The target is a bacterial ASCH domain-containing protein: MMIRSSPTRMRTSTASRPPDNISTPTMKPTTPPPAPFEDAVTFQFGDSPELADALLTLVLAGTKTATCGALHHFNDDEPVPRAGRRDVVLDGKGRPACVIETTSILIQRFDQVDEAFAVAEGEGPFPVWRDEHIAYFERNGGYAPDMLLVCERFRVVHIFDRQAS

The starting nanobody, numbered sequentially rather than by an antibody scheme: EVQLVESGGGLVQPGGSLRLSCAASGFTISDYVMSWVRQAPGKGLEWIGVIQEDGRAYYNPSLKSLVTISRDNSKNTLYLQMNSLRAEDTATYYCARGAIIIFEEKPSPDGIWGQGTTVTVSS

Co-folded model of the target and the binder:
Amino acid sequence: MMIRSSPTRMRTSTASRPPDNISTPTMKPTTPPPAPFEDAVTFQFGDSPELADALLTLVLAGTKTATCGALHHFNDDEPVPRAGRRDVVLDGKGRPACVIETTSILIQRFDQVDEAFAVAEGEGPFPVWRDEHIAYFERNGGYAPDMLLVCERFRVVHIFDRQAS
Amino acid sequence: EVQLVESGGGLVQPGGSLRLSCAASGFTISDYVMSWVRQAPGKGLEWIGVIQEDGRAYYNPSLKSLVTISRDNSKNTLYLQMNSLRAEDTATYYCARGAIIIFEEKPSPDGIWGQGTTVTVSS
């Protein structure tokens, strides 16, 4: 699962953003989401504007239909999502870009992630997925092969009309 | 044949406690990640927590202060202890083996799930 809405309740550290995960909640939408999504959770994929745009492009192309995060990163402020929850995805400039709906949740060990899920994250073949996620978790609370992941699949249910600016 | 059978549901007053059981047959529960999930009326499935093969348990943070997962390997049985119950905890409670697959707000038909036990919190 991407770390969606609050991946970093961490202390201020400029080096700690995960490559595949959502930036801090301090990234606010630059325009409010249109009705009926005014009150939806908003987030960017990744931890920088550049990564947010790159991962969003994969989502809109249908290449990225899955994401994962470490179970121990979820907390009272960012609970594990439910199937059916709809969230607004922001582009790198903070503009509402699309709405995704969680279609499945799979809680499993890191070493149980299969190739189909890893490829569904859209960032490359399974060995690339594995190496990048090991590196990410080593920077963020530690990696173990048996650590639990929240593996989410989702679909795009709405795409907003965005104006070039 | 692999089966999970939940029991222990029923009517309980707000503030009360309840322990749910999940009896497993056809496999050894300590060989798998095991999970508890619930579904409140009119809502989607909500993950409660998991217990790993070595006994470490992890919980949905919104429920962490209310629930405890344990198991008794000699009885091949998983438990969910619930305390300080509120009306919003009214739901059908399911146990599941291994990966929790929730497809389109329903348990996956390919998953190993029990049939559920219903808890009603009401005065």

Every structure and binding outcome here comes from prediction, and none has been measured.

## Candidate 1

A99→K and I100→F, both in CDR3, give a predicted gain and make this the incumbent. A99 rested against target L106, whereas the longer lysine grazes target I107, Q108 and Q112. Position 100 still packs against target I107, but its backbone hydrogen bond moves from target L106 to I107. Binder V50 also picks up target L148. Either mutation could be responsible.

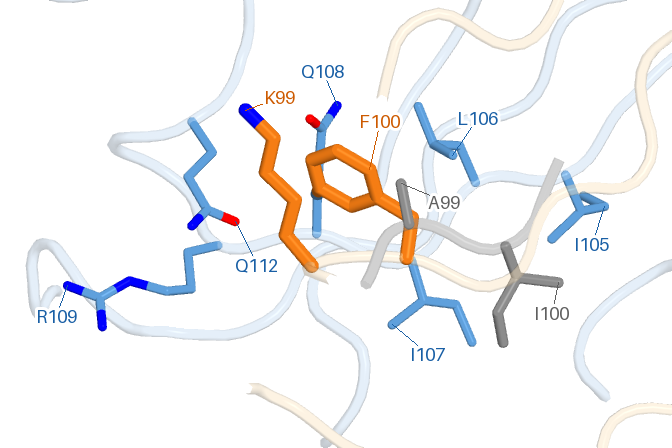
I100→F and A99→K beside target L106, I107, Q108 and Q112, with old side chains gray, new ones orange and target residues blue. Throughout, dashed lines are the polar contacts of just the one model drawn; only those that persist from model to model count as bonds in the text.

## Candidate 2

With K99→W and F103→V in CDR3, the design ranks lower. In the incumbent, K99 brushes target I107, Q108 and Q112, and F103 lies against target S104. The variant has no reliably modelled pose, so contacts cannot explain the loss.

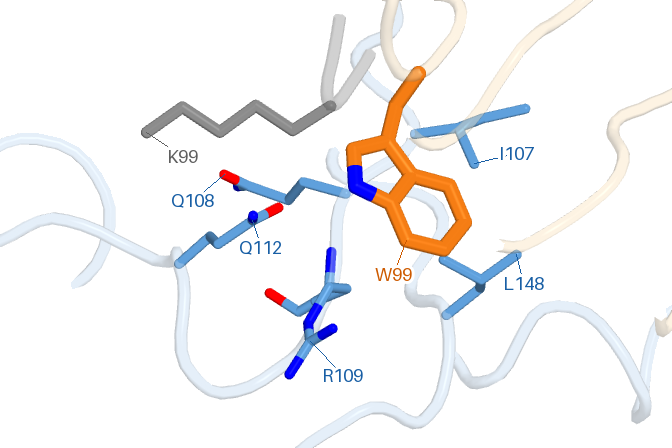
K99→W laid onto the incumbent's pose, near target I107, Q108 and Q112.

## Candidate 3

Pairing the reversion F100→I with F103→T scores above the incumbent, and both mutations carry forward. I100 lacks the backbone bond to target I107, and binder T103 only skims target A83, T103 and S104. Binder K99 now hydrogen-bonds to target Q108 and binder N60 meets target V80, while binder W47, V50 and Q52 each lose a contact. Shedding two aromatic rings may let CDR3 settle differently.

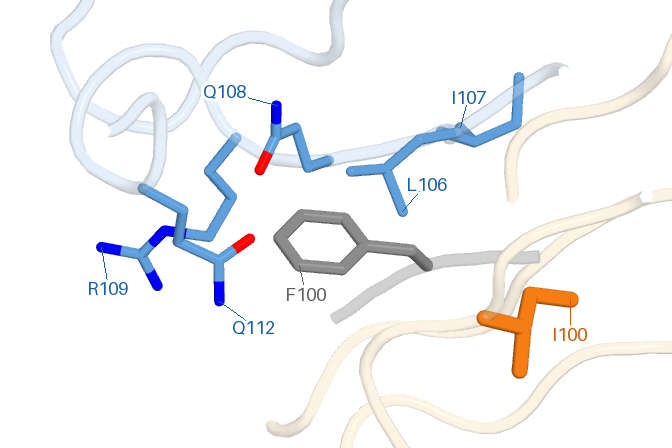
F100→I with target L106, I107 and Q108.

## Candidate 4

V33→G in CDR1 brings a large predicted gain and is kept. Neither valine nor glycine makes steady contact with the target, so the effect looks indirect. Binder E53 regains the salt bridge to target R109 seen in the starting design, and binder R38 no longer sits close to the like-charged target R82, although binder Y58 loses target L71. Removing a branched side chain plausibly gives the neighboring loops room to adjust.

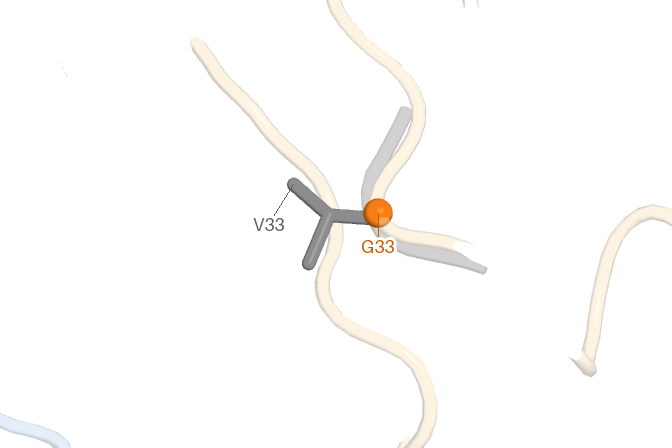
V33→G, with no target residue close enough to draw.

## Candidate 5

Predicted binding is far weaker with K99→H and I102→W in CDR3. The incumbent's lysine lies along target L106 and hydrogen-bonds to target Q108 and the Q112 backbone. Histidine, shorter and less flexible, makes neither bond. W102 keeps the backbone bond to target I105 and adds packing on target I105 and I107. The lost lysine bonds are a likely cost, though the bulky tryptophan may also contribute.

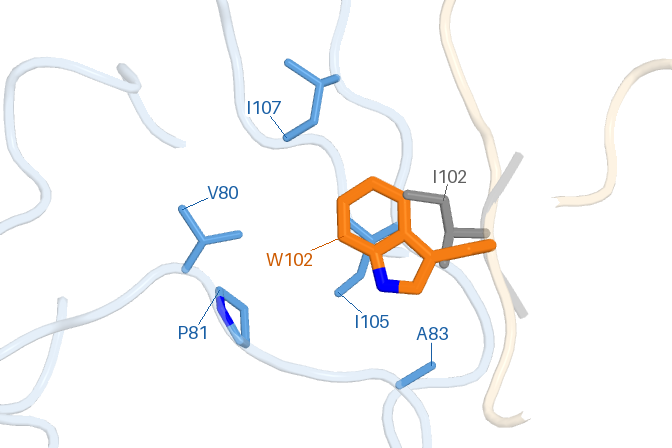
I102→W among target V80, P81, A83, I105 and I107.

## Candidate 6

Y59→N in CDR2 plus E104→R in CDR3 leaves predicted affinity about unchanged, so the incumbent stays. Either residue at 59 only grazes target L71. Arginine preserves the packing against target A83 and G84 and removes a like-charge pairing with target E101. That relief, along with contact changes at binder P61 and S62, yields no net benefit.

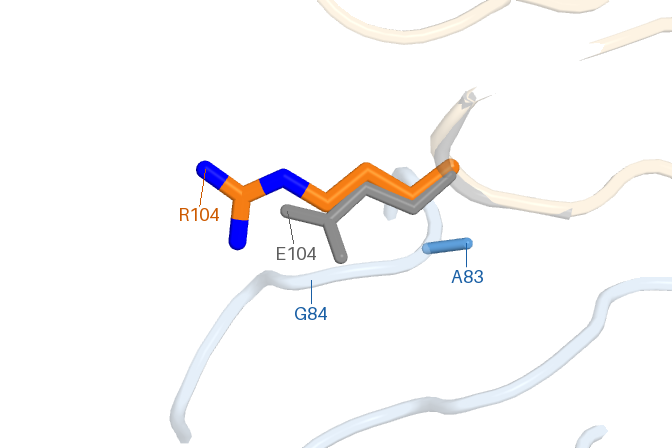
E104→R next to target A83 and G84.

## Candidate 7

Q52→L in CDR2 and I100→V in CDR3 rank about level with the incumbent and are not adopted. Leucine gives up glutamine's faint contacts with target R109 and L148, and binder E53 loses its bridge to target R109. Valine skims target I105 and L106 just as isoleucine does. The tie suggests that this bridge alone does not account for the gain in candidate 4.

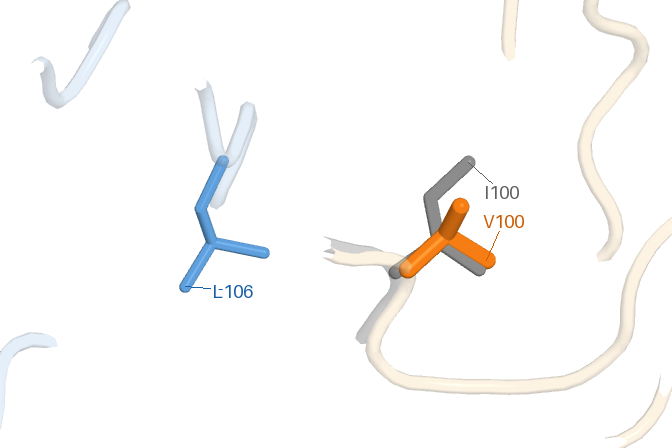
I100→V beside target L106.

## Candidate 8

R56→S in CDR2 with E104→K in CDR3 produces a predicted loss. The short, neutral serine cannot replace arginine's salt bridge to target D146, and binder R38 again approaches target R82. K104 retains the packing against target A83 and G84. Since a positive residue at 104 is tolerated in candidate 6, the missing bridge is the likelier cause.

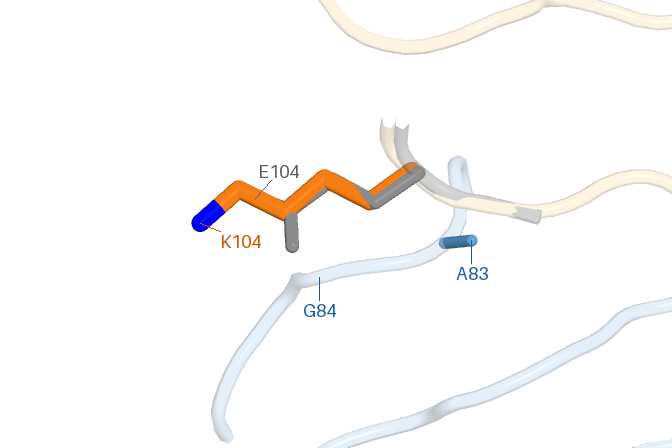
E104→K with target A83 and G84.

## Candidate 9

The CDR2 mutations Y58→F and Y59→H make little predicted difference, and the incumbent holds. Phenylalanine sits against target L148 as tyrosine does, and histidine keeps the glancing contact with target L71. The hydroxyl at 58 therefore seems dispensable while the ring remains.

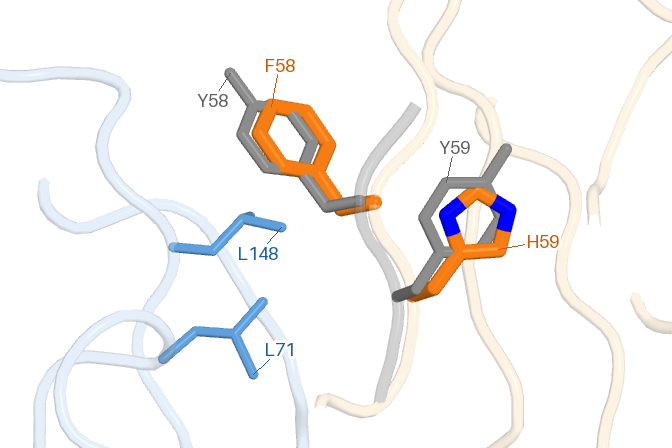
Y58→F and Y59→H near target L71 and L148.

## Candidate 10

Combining E53→L in CDR2 with K99→G in CDR3 scores far below the incumbent. Leucine has no charge to pair with target R109, and glycine forfeits lysine's hydrogen bonds to target Q108 and Q112, leaving only light contact with target L106 and I107. The bridge from binder R56 to target D146 also disappears. Losing these polar links together probably explains the size of the drop.

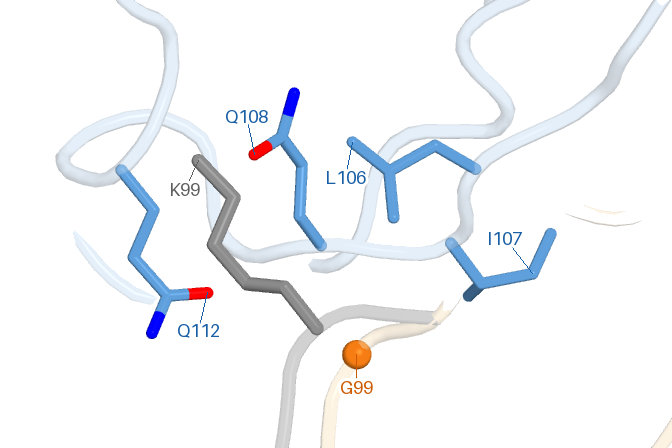
K99→G beside target L106, I107, Q108 and Q112.

## Candidate 11

Predicted affinity is lower for Y59→F in CDR2 with I102→V in CDR3. F59 still brushes target L71, and V102 keeps the backbone bond to target I105. The pair removes only a hydroxyl and a methyl group, and the contacts do not reveal why that matters.

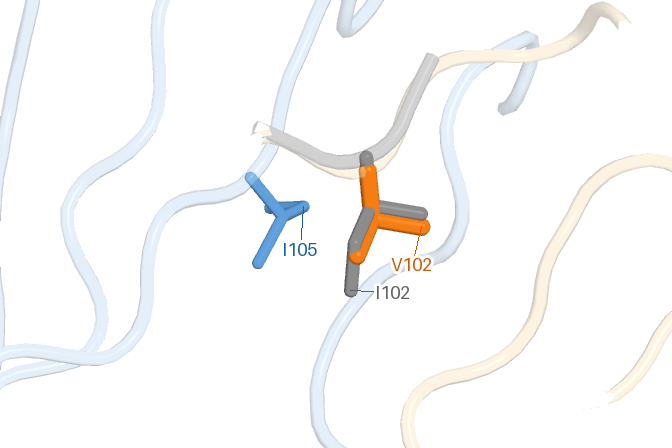
I102→V next to target I105.

## Candidate 12

K106→G and D110→G in CDR3 rank higher, giving a new incumbent. Neither position has steady target contact before or after. Nearby, however, binder E104 gains packing and a backbone hydrogen bond with target T103, while binder P61 loses target N75. Glycine allows backbone angles that other residues disfavor, which may help the loop pair further along the target strand.

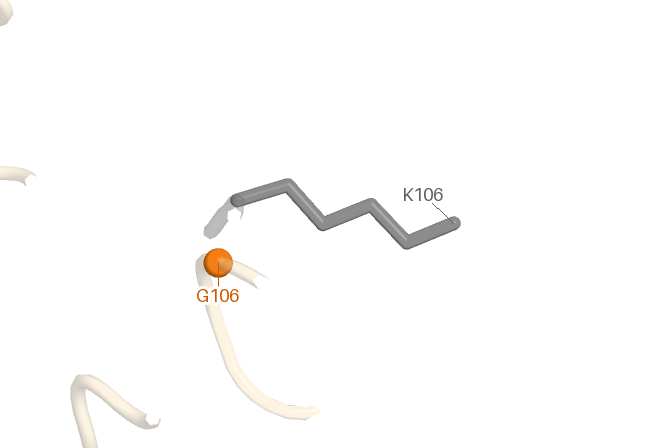
K106→G, with no target residue within drawing range.

## Candidate 13

I101→V and E104→R in CDR3 cause a large predicted loss. The smaller valine still rests on target L106. Arginine forms a salt bridge with target E101, but it also comes close to the positive target R155 and loses the backbone bond to target T103. The same mutation is tolerated in candidate 6, whose incumbent lacks that bond, so backbone pairing may outweigh charge matching here. A cost from V101 cannot be excluded.

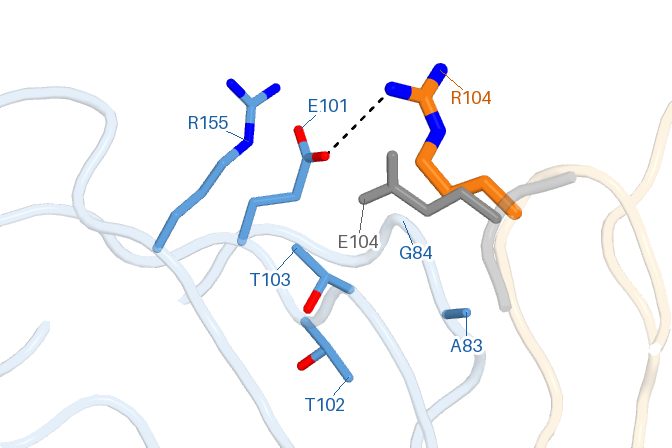
E104→R among target A83, E101, T103 and R155.

## Candidate 14

The CDR3 pair I101→T and I102→Y ranks far lower. The smaller, polar threonine only grazes target L106, where isoleucine supplies hydrophobic packing. Tyrosine keeps the backbone bond to target I105 and packs against it too. Binder I100 gains a backbone bond to target I107, but binder E104 loses its hold on target T103, suggesting a less favorable seating of the loop.

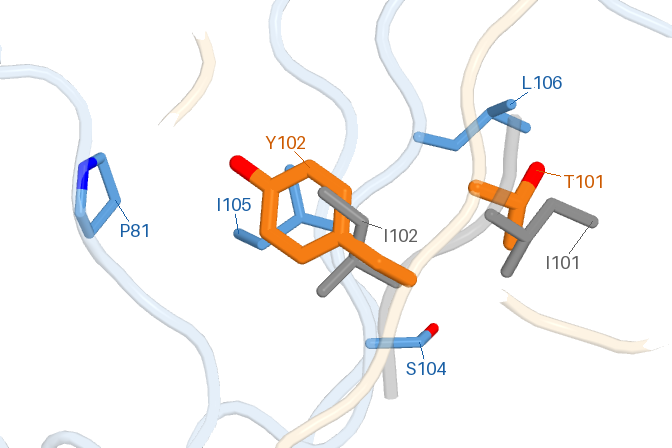
I102→Y and I101→T with target P81, S104, I105 and L106.

## Candidate 15

R56→N and Y58→M in CDR2 make predicted binding much weaker. Neutral asparagine loses the salt bridge to target D146, while methionine still reaches target L148. The pose shifts, and binder E104 loses its packing and backbone bond with target T103. CDR2 may thus help position the whole nanobody, through the charge, the ring or both.

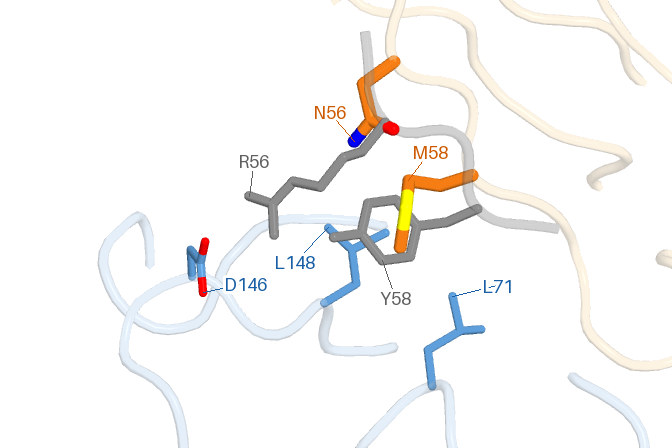
Y58→M and R56→N near target L71, D146 and L148.

## Candidate 16

On its own, Y58→P in CDR2 scores far below the incumbent. Proline still contacts target L148, and binder E104 even gains a salt bridge to target R155, so the contacts do not explain the result. Proline lacks both an aromatic ring and a backbone NH, and it may distort this stretch of the binder.

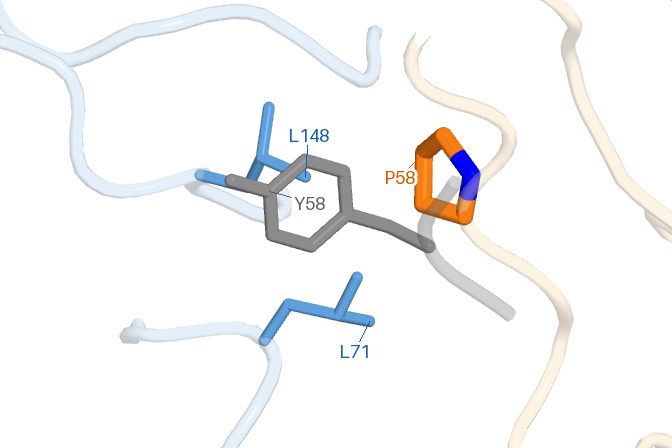
Y58→P beside target L71 and L148.

## Candidate 17

I100→V with S108→G in CDR3 gives higher predicted affinity, and both are kept. Valine lightly touches target I105 and L106, dropping isoleucine's faint contact with target I107. Binder position 108 has no steady contact either way. I100→V is part of a tie in candidate 7, so added flexibility from glycine is a reasonable guess, but nothing isolates it.

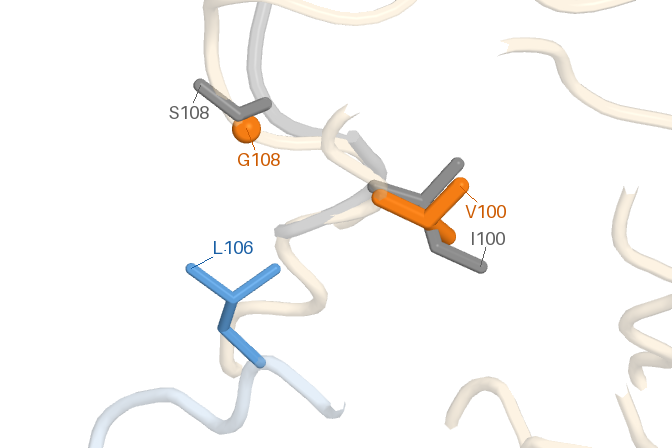
I100→V and S108→G with target L106.

## What this target wants

Candidate 17 is the best overall, ranking far above the start with a confidently predicted interface. It carries V33→G, A99→K, I100→V, F103→T, K106→G, S108→G and D110→G.

Its sequence is: EVQLVESGGGLVQPGGSLRLSCAASGFTISDYGMSWVRQAPGKGLEWIGVIQEDGRAYYNPSLKSLVTISRDNSKNTLYLQMNSLRAEDTATYYCARGKVIITEEGPGPGGIWGQGTTVTVSS

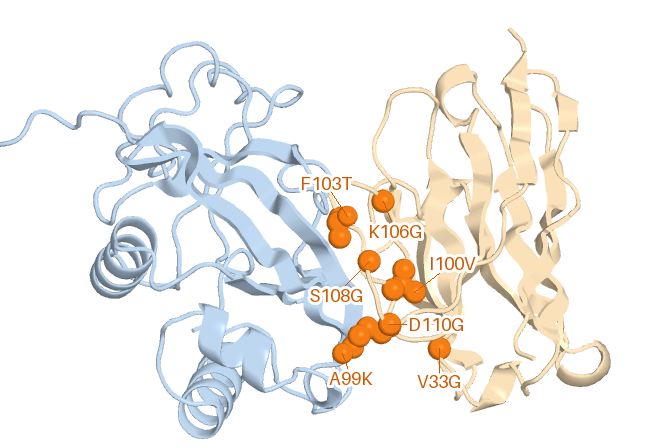
The final complex, with the target pale blue, the binder pale orange and side chains that differ from the start as orange spheres.

The predictions favor a CDR3 that runs along the target strand, with backbone bonds from binder I102 to target I105 and from binder E104 to target T103. They prefer a long lysine at 99 and a hydrophobic isoleucine at 101, both against target L106. Modest side chains suffice at binder 100 and 103, and the best design has glycines at 33, 106, 108 and 110, outside direct contact.

In CDR2, they favor a positive R56 facing target D146 and an aromatic ring at 58 against target L148. The bridge from binder E53 to target R109 is present but appears less essential. The framework contributes too, though it is never mutated: E46 pairs with target R82, W47 covers target L71 and I107, N60 meets target V80, and P61 meets target L71 and F74.

The predictions disfavor proline at binder 58, along with combinations that replace K99 or R56, shrink I101 or change I102. Extra packing or a new salt bridge does not reliably bring a predicted gain, particularly when existing hydrogen bonds are lost in exchange.